# Tuning a nanobody against a bacterial response regulatory domain

The target is a response regulatory domain-containing protein from bacteria.

Target sequence: MHILLVCDDAERGELFAQALKYADALITMCASPDEANAVMERLRANVLVVELRTAHDRARFIAAVRALPSERGGHVPALVLTGSHDDDEALRAAGFQLHLTMPVRAVELCDAVAMLAREPAAWPRL

Starting nanobody, numbered sequentially along the chain: QVQLQESGGGLVQAGGSLRLSCAASGSISNDPPMGWYRQAPGKQREFVAISYRSVTQYAGSVKGRFTISRDNAKNTVYLQMNSLEPEDTAVYYCNVRDGGVQYWGQGTQVTVSA

Backbone model:
């Protein structure tokens, strides 16, 4: 399982990466939406894990991902992490499949990623 | 292949409670993600709740009122719906995600009268 971790804070990104190593997964870390978009042109992740400070950055990034054709990762399941009780319906409508409110336990993060890796839209037919 | 059977729907007055059940049968992996969606007339199907291992998620509109639970020995998921409102009126669908496929039940009608 390959996880693309998009986090705009280096220290929090490293904490998430450490927690996710218990998921027996390859993790590629990106510090920004632009870096993640560039990586997605070369790599097909099974799951996106997104923690971006602002709602604007989260919405803009996921919209760009969902505009991609499926063979370029446009349907990859995405977990979003936020620091507040954001509107779950808005996050799902934007294109996220799962939402966790921080703080999150390592087991919760790993279970959420494992659940999304079973999602039919993760890797649609090429 | 997975077959899903929902039950427990019905007509209830606002403020009342209902408990939905969904039994999964057939070729099903161990402990798959199971959940509930709903569809009101003229609206798109919307997420209600999902349960997988340590993960439980609710739609914001039902959080605090609805509780998802499961009995893995019976491959059954439940939805306890308390403090029901007329806006909860919908067909409720069971969902299982297994083997890269989403399976859906036929749905059970929940009607909440004022």
């Amino acid at each position: 399982m390959h996880i693309l971790l998009v986090c705009d804070d280096a220290e929090r990104g490293e904490l998430f990466a450490q927690a996710l190593k218990y998921a027996d997964a390859l993790i590629t870390m990106c510090a920004s939406p632009d870096e993640a978009n560039a990586v997605m042109e070369r790599l097909r992740a099974n799951v996106l894990v997104v923690e971006l400070r602002t709602a604007h950055d989260r919405a803009r990034f996921i919209a760009a991902v969902r505009a991609l054709p499926s063979e370029r990762g446009g349907h990859v399941p995405a977990l979003v992490l936020t620091g507040s009780h954001d509107d779950d319906e808005a996050l799902r409508a934007a294109g996220f499949q799962l939402h966790l409110t921080m703080p999150v336990r390592a087991v919760e993060l790993c279970d959420a990623v494992a659940m999304l890796a079973r999602e039919p839209a993760a890797w649609p037919r090429l | 292949q997975v077959q899903l059977q929902e039950s427990g729907g019905g007509l209830v007055q606002a403020g009342g409670s209902l408990r939905l059940s969904c039994a999964a049968s057939g070729s099903i992996s161990n402990d798959p993600p199971m959940g509930w969606y709903r569809q009101a007339p003229g609206k798109q199907r919307e997420f209600v709740a999902i349960s997988y291992r340590s993960v439980t998620q609710y739609a914001g509109s039902v959080k605090g009122r609805f509780t998802i639970s499961r009995d893995n020995a019976k491959n059954t998921v439940y939805l306890q719906m308390n403090s029901l409102e007329p806006e909860d009126t919908a067909v409720y669908y069971c969902n299982v995600r297994d083997g890269g496929v989403q399976y859906w039940g036929q749905g059970t009608q929940v009607t909440v009268s004022a």

None of these binders has been made or assayed; all structures and binding effects are computed predictions.

## Trial 1: Y52Q/D98E

The predicted outcome for Y52Q/D98E, compared with the starting baseline, is a loss. The binder's Y52, in CDR2, rests against D111, A114 and M115 on a target helix, while D98, in CDR3, forms a salt bridge with the target's R118. The variant has no reliable binding mode. Glutamine gives up a broad ring and glutamate extends the charge's reach, so either could be responsible.

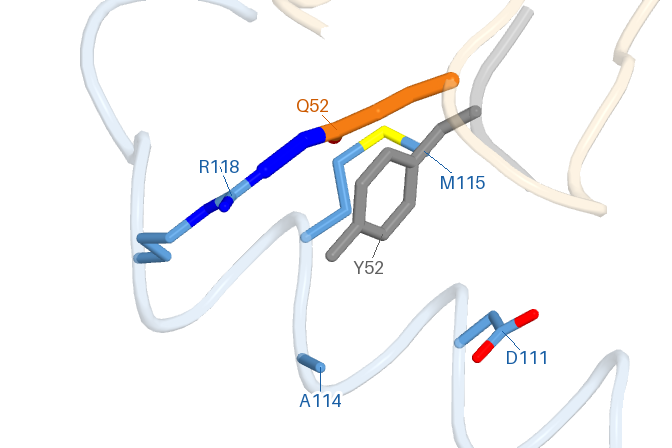
Y52Q beside D111, A114, M115 and R118, with the old side chain gray, the new one orange and target residues blue. In every panel, a dashed line is a polar contact in that particular model; the text counts only contacts that most of the models share.

## Trial 2: Y52H/R53N

Y52H/R53N is a predicted regression from the baseline, and its placement on the target is uncertain. Histidine offers a smaller, more polar ring, and asparagine cannot keep the salt bridge between CDR2's R53 and the target's D111. Both plausibly weaken the hold on the helix.

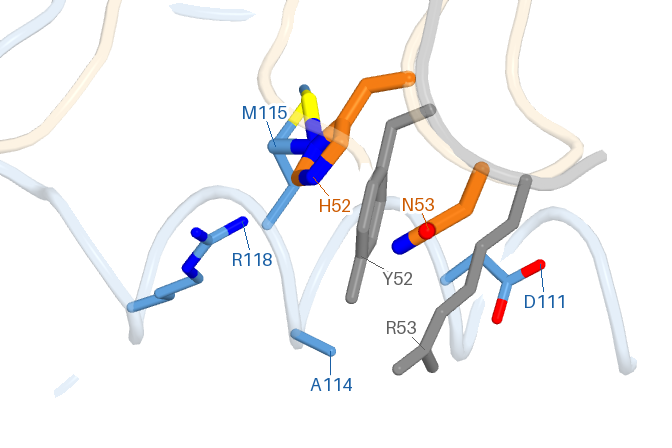
Y52H/R53N near target residues D111, A114, M115 and R118.

## Trial 3: Y52N/V101A

Y52N/V101A decreases the binder's predicted affinity and leaves no dependable pose. V101, in CDR3, has no lasting target contact to lose, so suspicion falls on the short, polar asparagine, a poor cover for the target's A114 and M115.

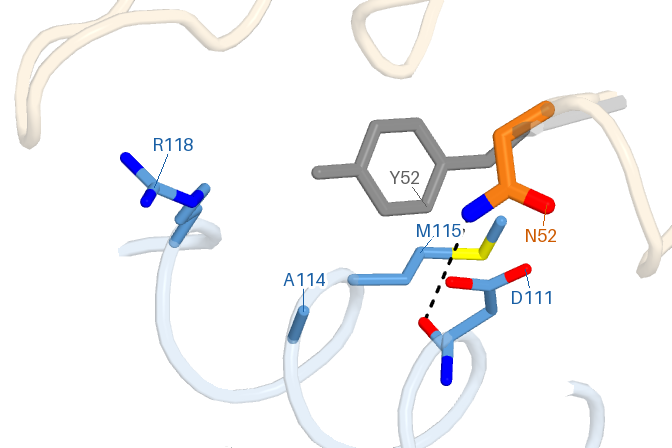
Y52N with target residues D111, A114, M115 and R118.

## Trial 4: R97S/G100V

After R97S/G100V, the binder is expected to bind more loosely. Serine removes R97's salt bridge to the target's E119, and valine restricts the CDR3 backbone where G100 grazes the target's R118. With no trustworthy pose, the cause stays open, and the baseline stands.

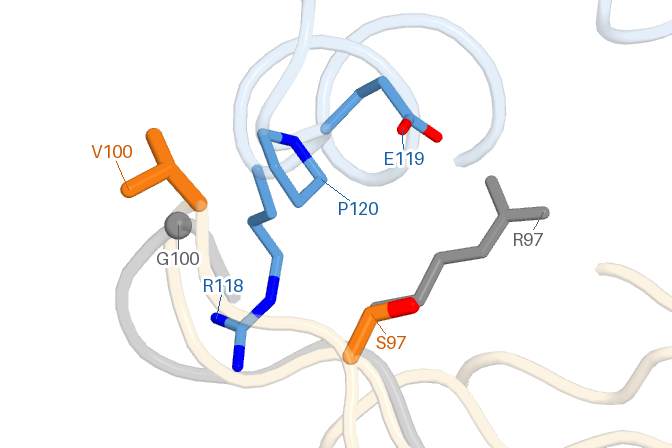
R97S/G100V overlaid on the earlier design's pose, near target residues R118, E119 and P120.

## Trial 5: Y52N/V55I

Against the baseline, the computed result for Y52N/V55I is a loss, again without a well-defined complex. Isoleucine modestly enlarges CDR2's V55, which lies against the target's D111 and A112. Every setback involving position 52 so far replaces tyrosine with something smaller and polar, though never in isolation.

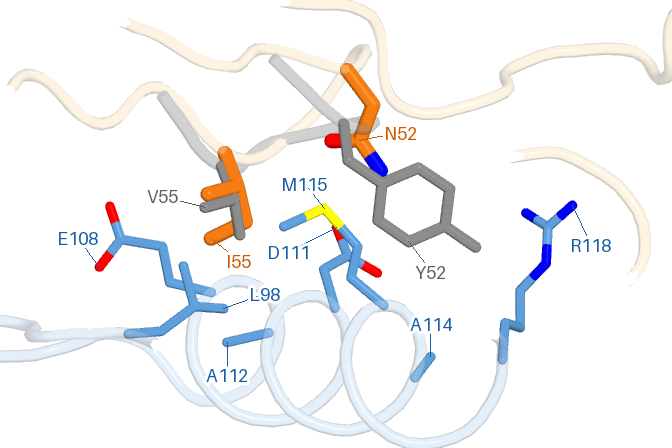
V55I/Y52N among target residues L98, E108, D111, A112, A114, M115 and R118.

## Trial 6: V101Y

V101Y shows essentially no predicted difference from the baseline and is not kept. Where valine makes no steady contact, tyrosine only brushes the target's E119. Extra bulk seems to add little at the edge of the interface.

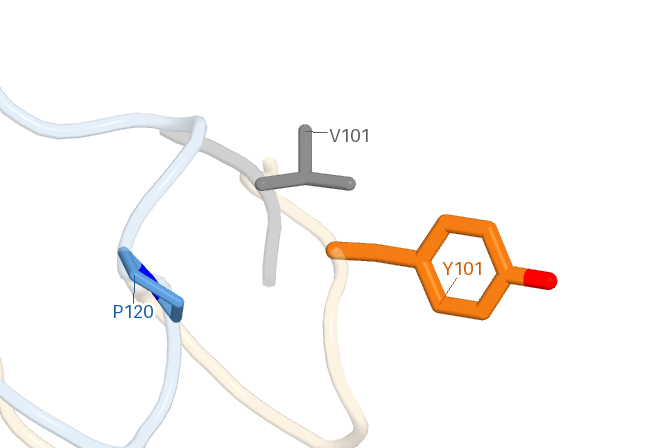
V101Y and target residue P120.

## Trial 7: S54T/V55I

S54T/V55I increases the binder's predicted affinity and becomes the baseline. In CDR2, threonine preserves serine's side-chain and backbone hydrogen bonds to the target's D111 and adds contact with V107. I55 still meets the target's D111 and A112 but now reaches M115 too. The binder's Q57 also gains a hydrogen bond to the target's R92.

Each change adds a little nonpolar surface while retaining existing interactions, which probably improves the fit, although their shares cannot be separated.

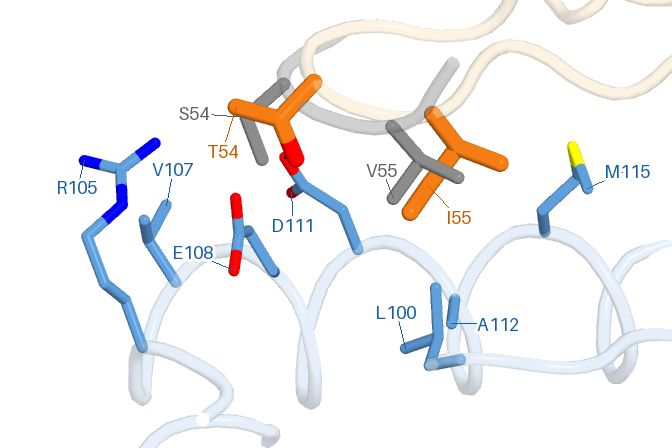
V55I/S54T among target residues L100, R105, V107, E108, D111, A112 and M115.

## Trial 8: Y52F

After Y52F, the binder is predicted to bind tighter, and the change is carried forward. Phenylalanine touches the same target residues as the baseline's tyrosine: D111, A114, M115 and R118. Elsewhere, the binder's S29 loses a hydrogen bond and D98 its salt bridge to the target's R118, while R53 comes close to that like charge.

These contacts do not explain the gain. One possibility is that the site favors the ring without a hydroxyl, which is costly to shield from water.

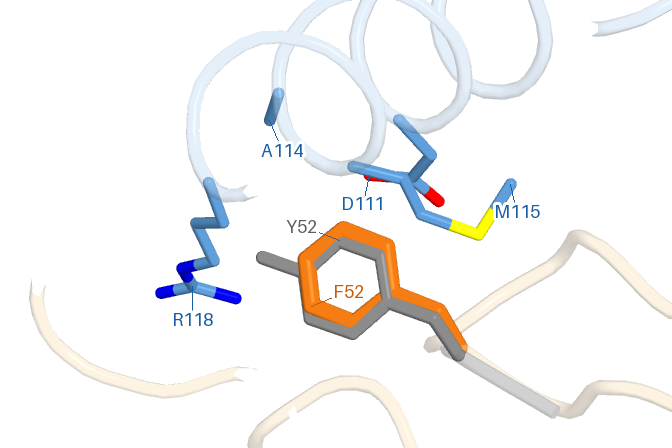
Y52F beside target residues D111, A114, M115 and R118.

## Trial 9: G99P

The modelled outcome for G99P is a wash, so the baseline stays. Proline lightly touches the target's R118, where glycine has no steady contact, and the binder's R97 now meets the target's P124. Stiffening CDR3 here appears tolerated but brings no clear benefit.

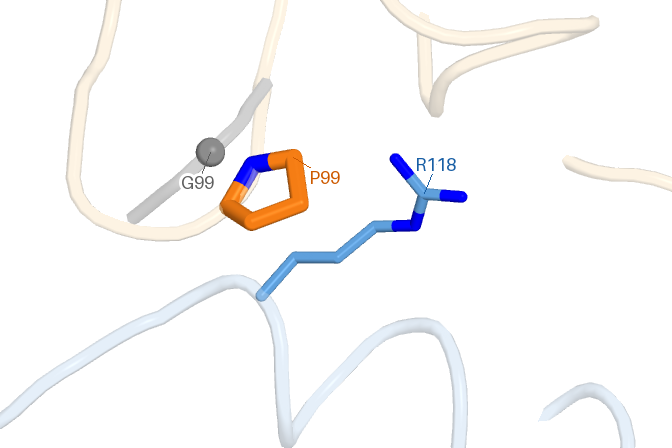
G99P and target residue R118.

## Trial 10: P33V/R97I/V101G

P33V/R97I/V101G is a predicted improvement and forms the new baseline. In CDR1, V33 keeps proline's contact with the target's M115 but lets go of R118. R97, by now only skimming the target's R118 and E119, gives way to an isoleucine that sits against P120. Position 101 stays out of contact.

The binder's D31 gains a salt bridge and a backbone hydrogen bond with the target's R118, and Q102 bonds to the backbone of the target's A121. Trading a loosely engaged charge for nonpolar contact may help, but the credit belongs to the set.

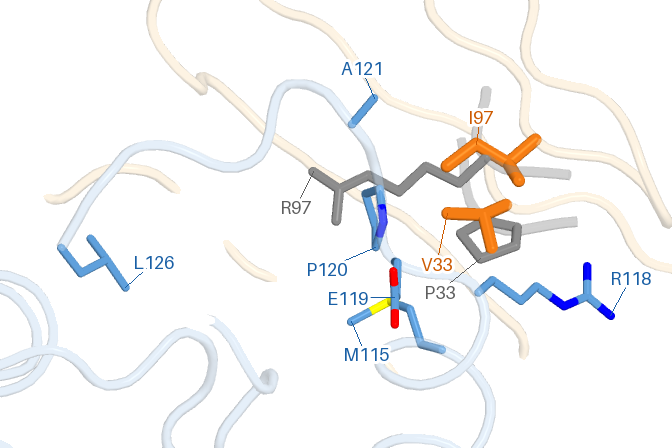
R97I/P33V with target residues M115, R118, E119, P120, A121 and L126.

## Trial 11: F52V

F52V sharply decreases predicted affinity, leaving no credible binding mode. Valine is nonpolar, but probably too short to span the target surface from D111 to R118 as phenylalanine does. This lone change suggests that position 52 needs size and shape as well as hydrophobicity.

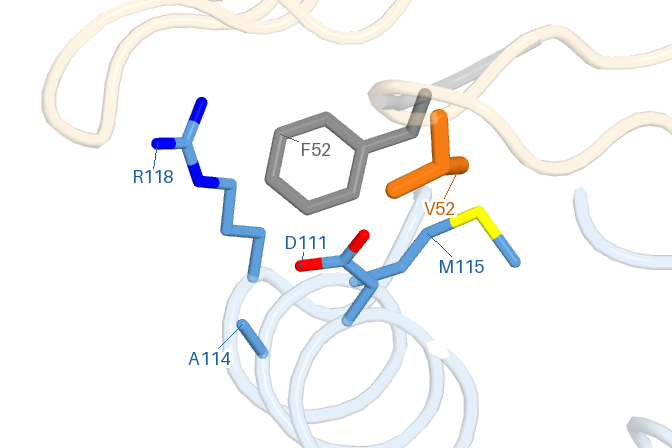
F52V superimposed on the earlier design's pose, with target residues D111, A114, M115 and R118.

## Trial 12: F52L/R53Y/Y58R

After F52L/R53Y/Y58R, the binder is expected to bind far more loosely, and it finds no convincing placement. Leucine lacks the flat ring, and tyrosine cannot form R53's salt bridge to the target's D111. Y58R puts a positive charge near the target's R92, which Y58 only grazes. Any of these CDR2 changes could contribute.

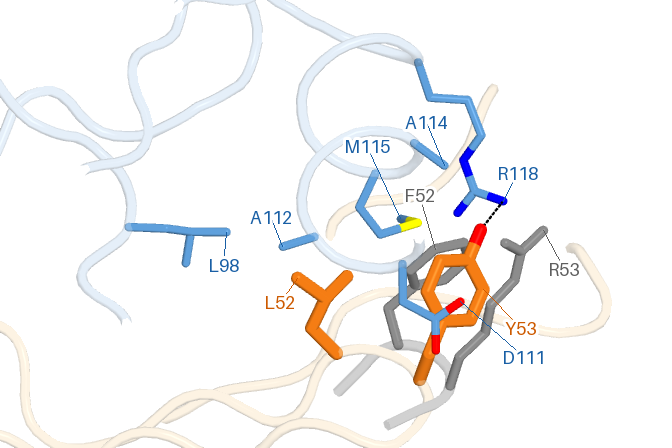
R53Y/F52L among target residues L98, D111, A112, A114, M115 and R118.

## Trial 13: T54M/Q102I

Relative to the baseline, the predicted outcome for T54M/Q102I is a large loss. Methionine lacks the hydroxyl that T54 offers the target's D111, and isoleucine lacks the amide with which Q102 can bond to the target's A121 backbone. Losing these polar groups may explain the result, but the pose is too uncertain to tell.

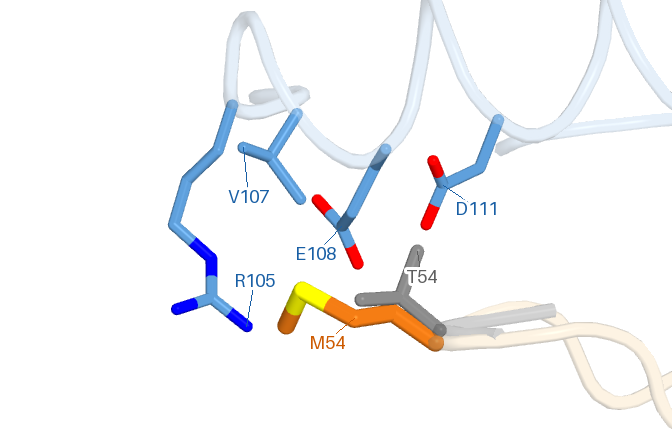
T54M near target residues R105, V107, E108 and D111.

## Trial 14: R53V

R53V is a large predicted regression from the baseline. Valine still touches the target's D111, but the salt bridge is gone. The binder also loses the D31 salt bridge to R118 and the Q102 hydrogen bond to A121, while I97 picks up the target's W123. Relief from the like charge of R118 does not compensate, suggesting that R53's pairing with D111 anchors the wider interface.

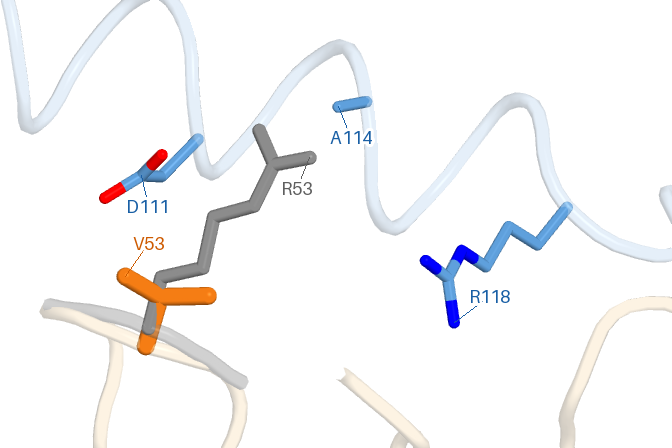
R53V with target residues D111, A114 and R118.

## Trial 15: N30S/Q102E

N30S/Q102E leaves predicted affinity about the same and is set aside. Position 30, in CDR1, has no steady target contact either way. E102 keeps the hydrogen bond to the target's A121 backbone but no longer nestles against that residue, while the binder's framework Y37 gains a bond to the A122 backbone. These small shifts may offset each other.

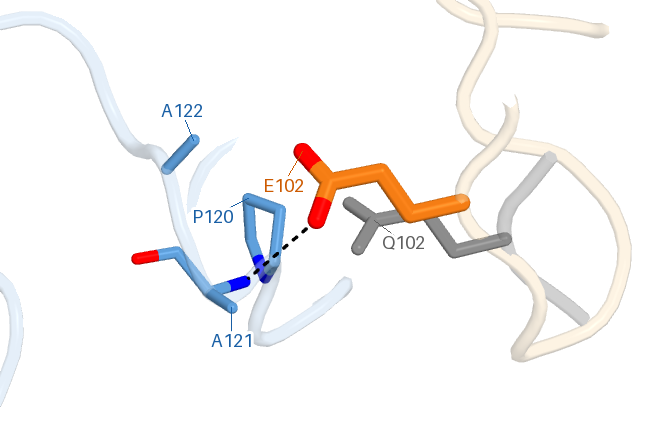
Q102E beside target residues P120, A121 and A122.

## Trial 16: T56I/Q102H

After T56I/Q102H, the binder is predicted to bind tighter, and both changes are kept. Position 56, in CDR2, makes no steady target contact before or after. H102 hydrogen-bonds to the target's backbone at R118 instead of A121. The binder's Y37 takes over A121, resting against it and bonding to its backbone, while framework F47 loses contact with the target's P124. This rearrangement may seat the target loop better, though an indirect effect of I56 remains possible.

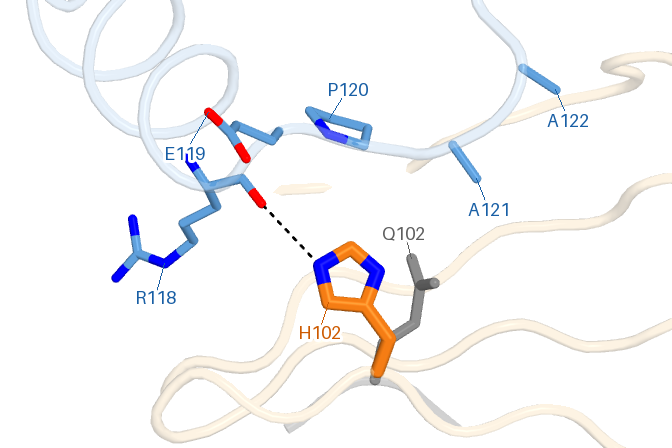
Q102H with target residues R118, E119, P120, A121 and A122.

## The resulting design

The best design carries P33V/Y52F/S54T/V55I/T56I/R97I/V101G/Q102H. It is predicted to bind far better than the start, with a confidently modelled interface.

Final sequence: QVQLQESGGGLVQAGGSLRLSCAASGSISNDPVMGWYRQAPGKQREFVAISFRTIIQYAGSVKGRFTISRDNAKNTVYLQMNSLEPEDTAVYYCNVIDGGGHYWGQGTQVTVSA

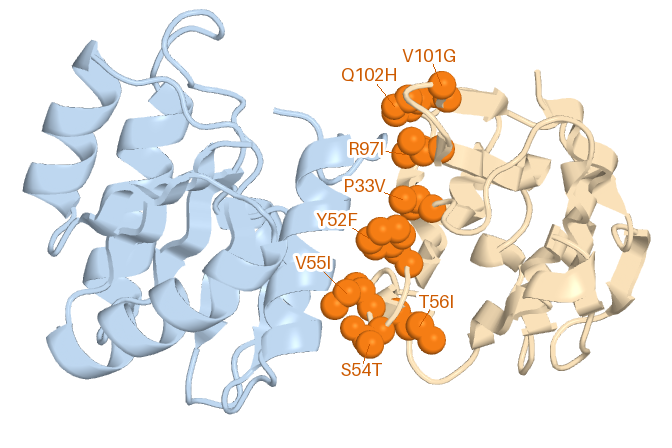
The final complex, with the target pale blue, the binder pale orange and side chains that differ from the start as orange spheres.

## What this target wants from a binder

The predictions favor a close CDR2 fit along the target helix from V107 to R118. Binder position 52 does best with a large, nonpolar aromatic ring, and position 53 with arginine paired to the target's D111. A small hydroxyl-bearing residue at 54 bonds to the same aspartate, while V33, I50 and I55 supply nonpolar cover for the target's M115.

Around this core, the favored design pairs D31 with the target's R118, sets the nonpolar I97 against P120, and uses hydrogen-bonding side chains at 37 and 102 to engage the target backbone. On the other flank, the binder's Q57 meets R92 and L98, and K63 pairs with D88.

The predictions argue against shrinking the ring at 52 or removing the charge at 53 and, less firmly, against stripping the polar groups from 54 and 102 together. Added bulk at 99 or 101 brings little predicted benefit.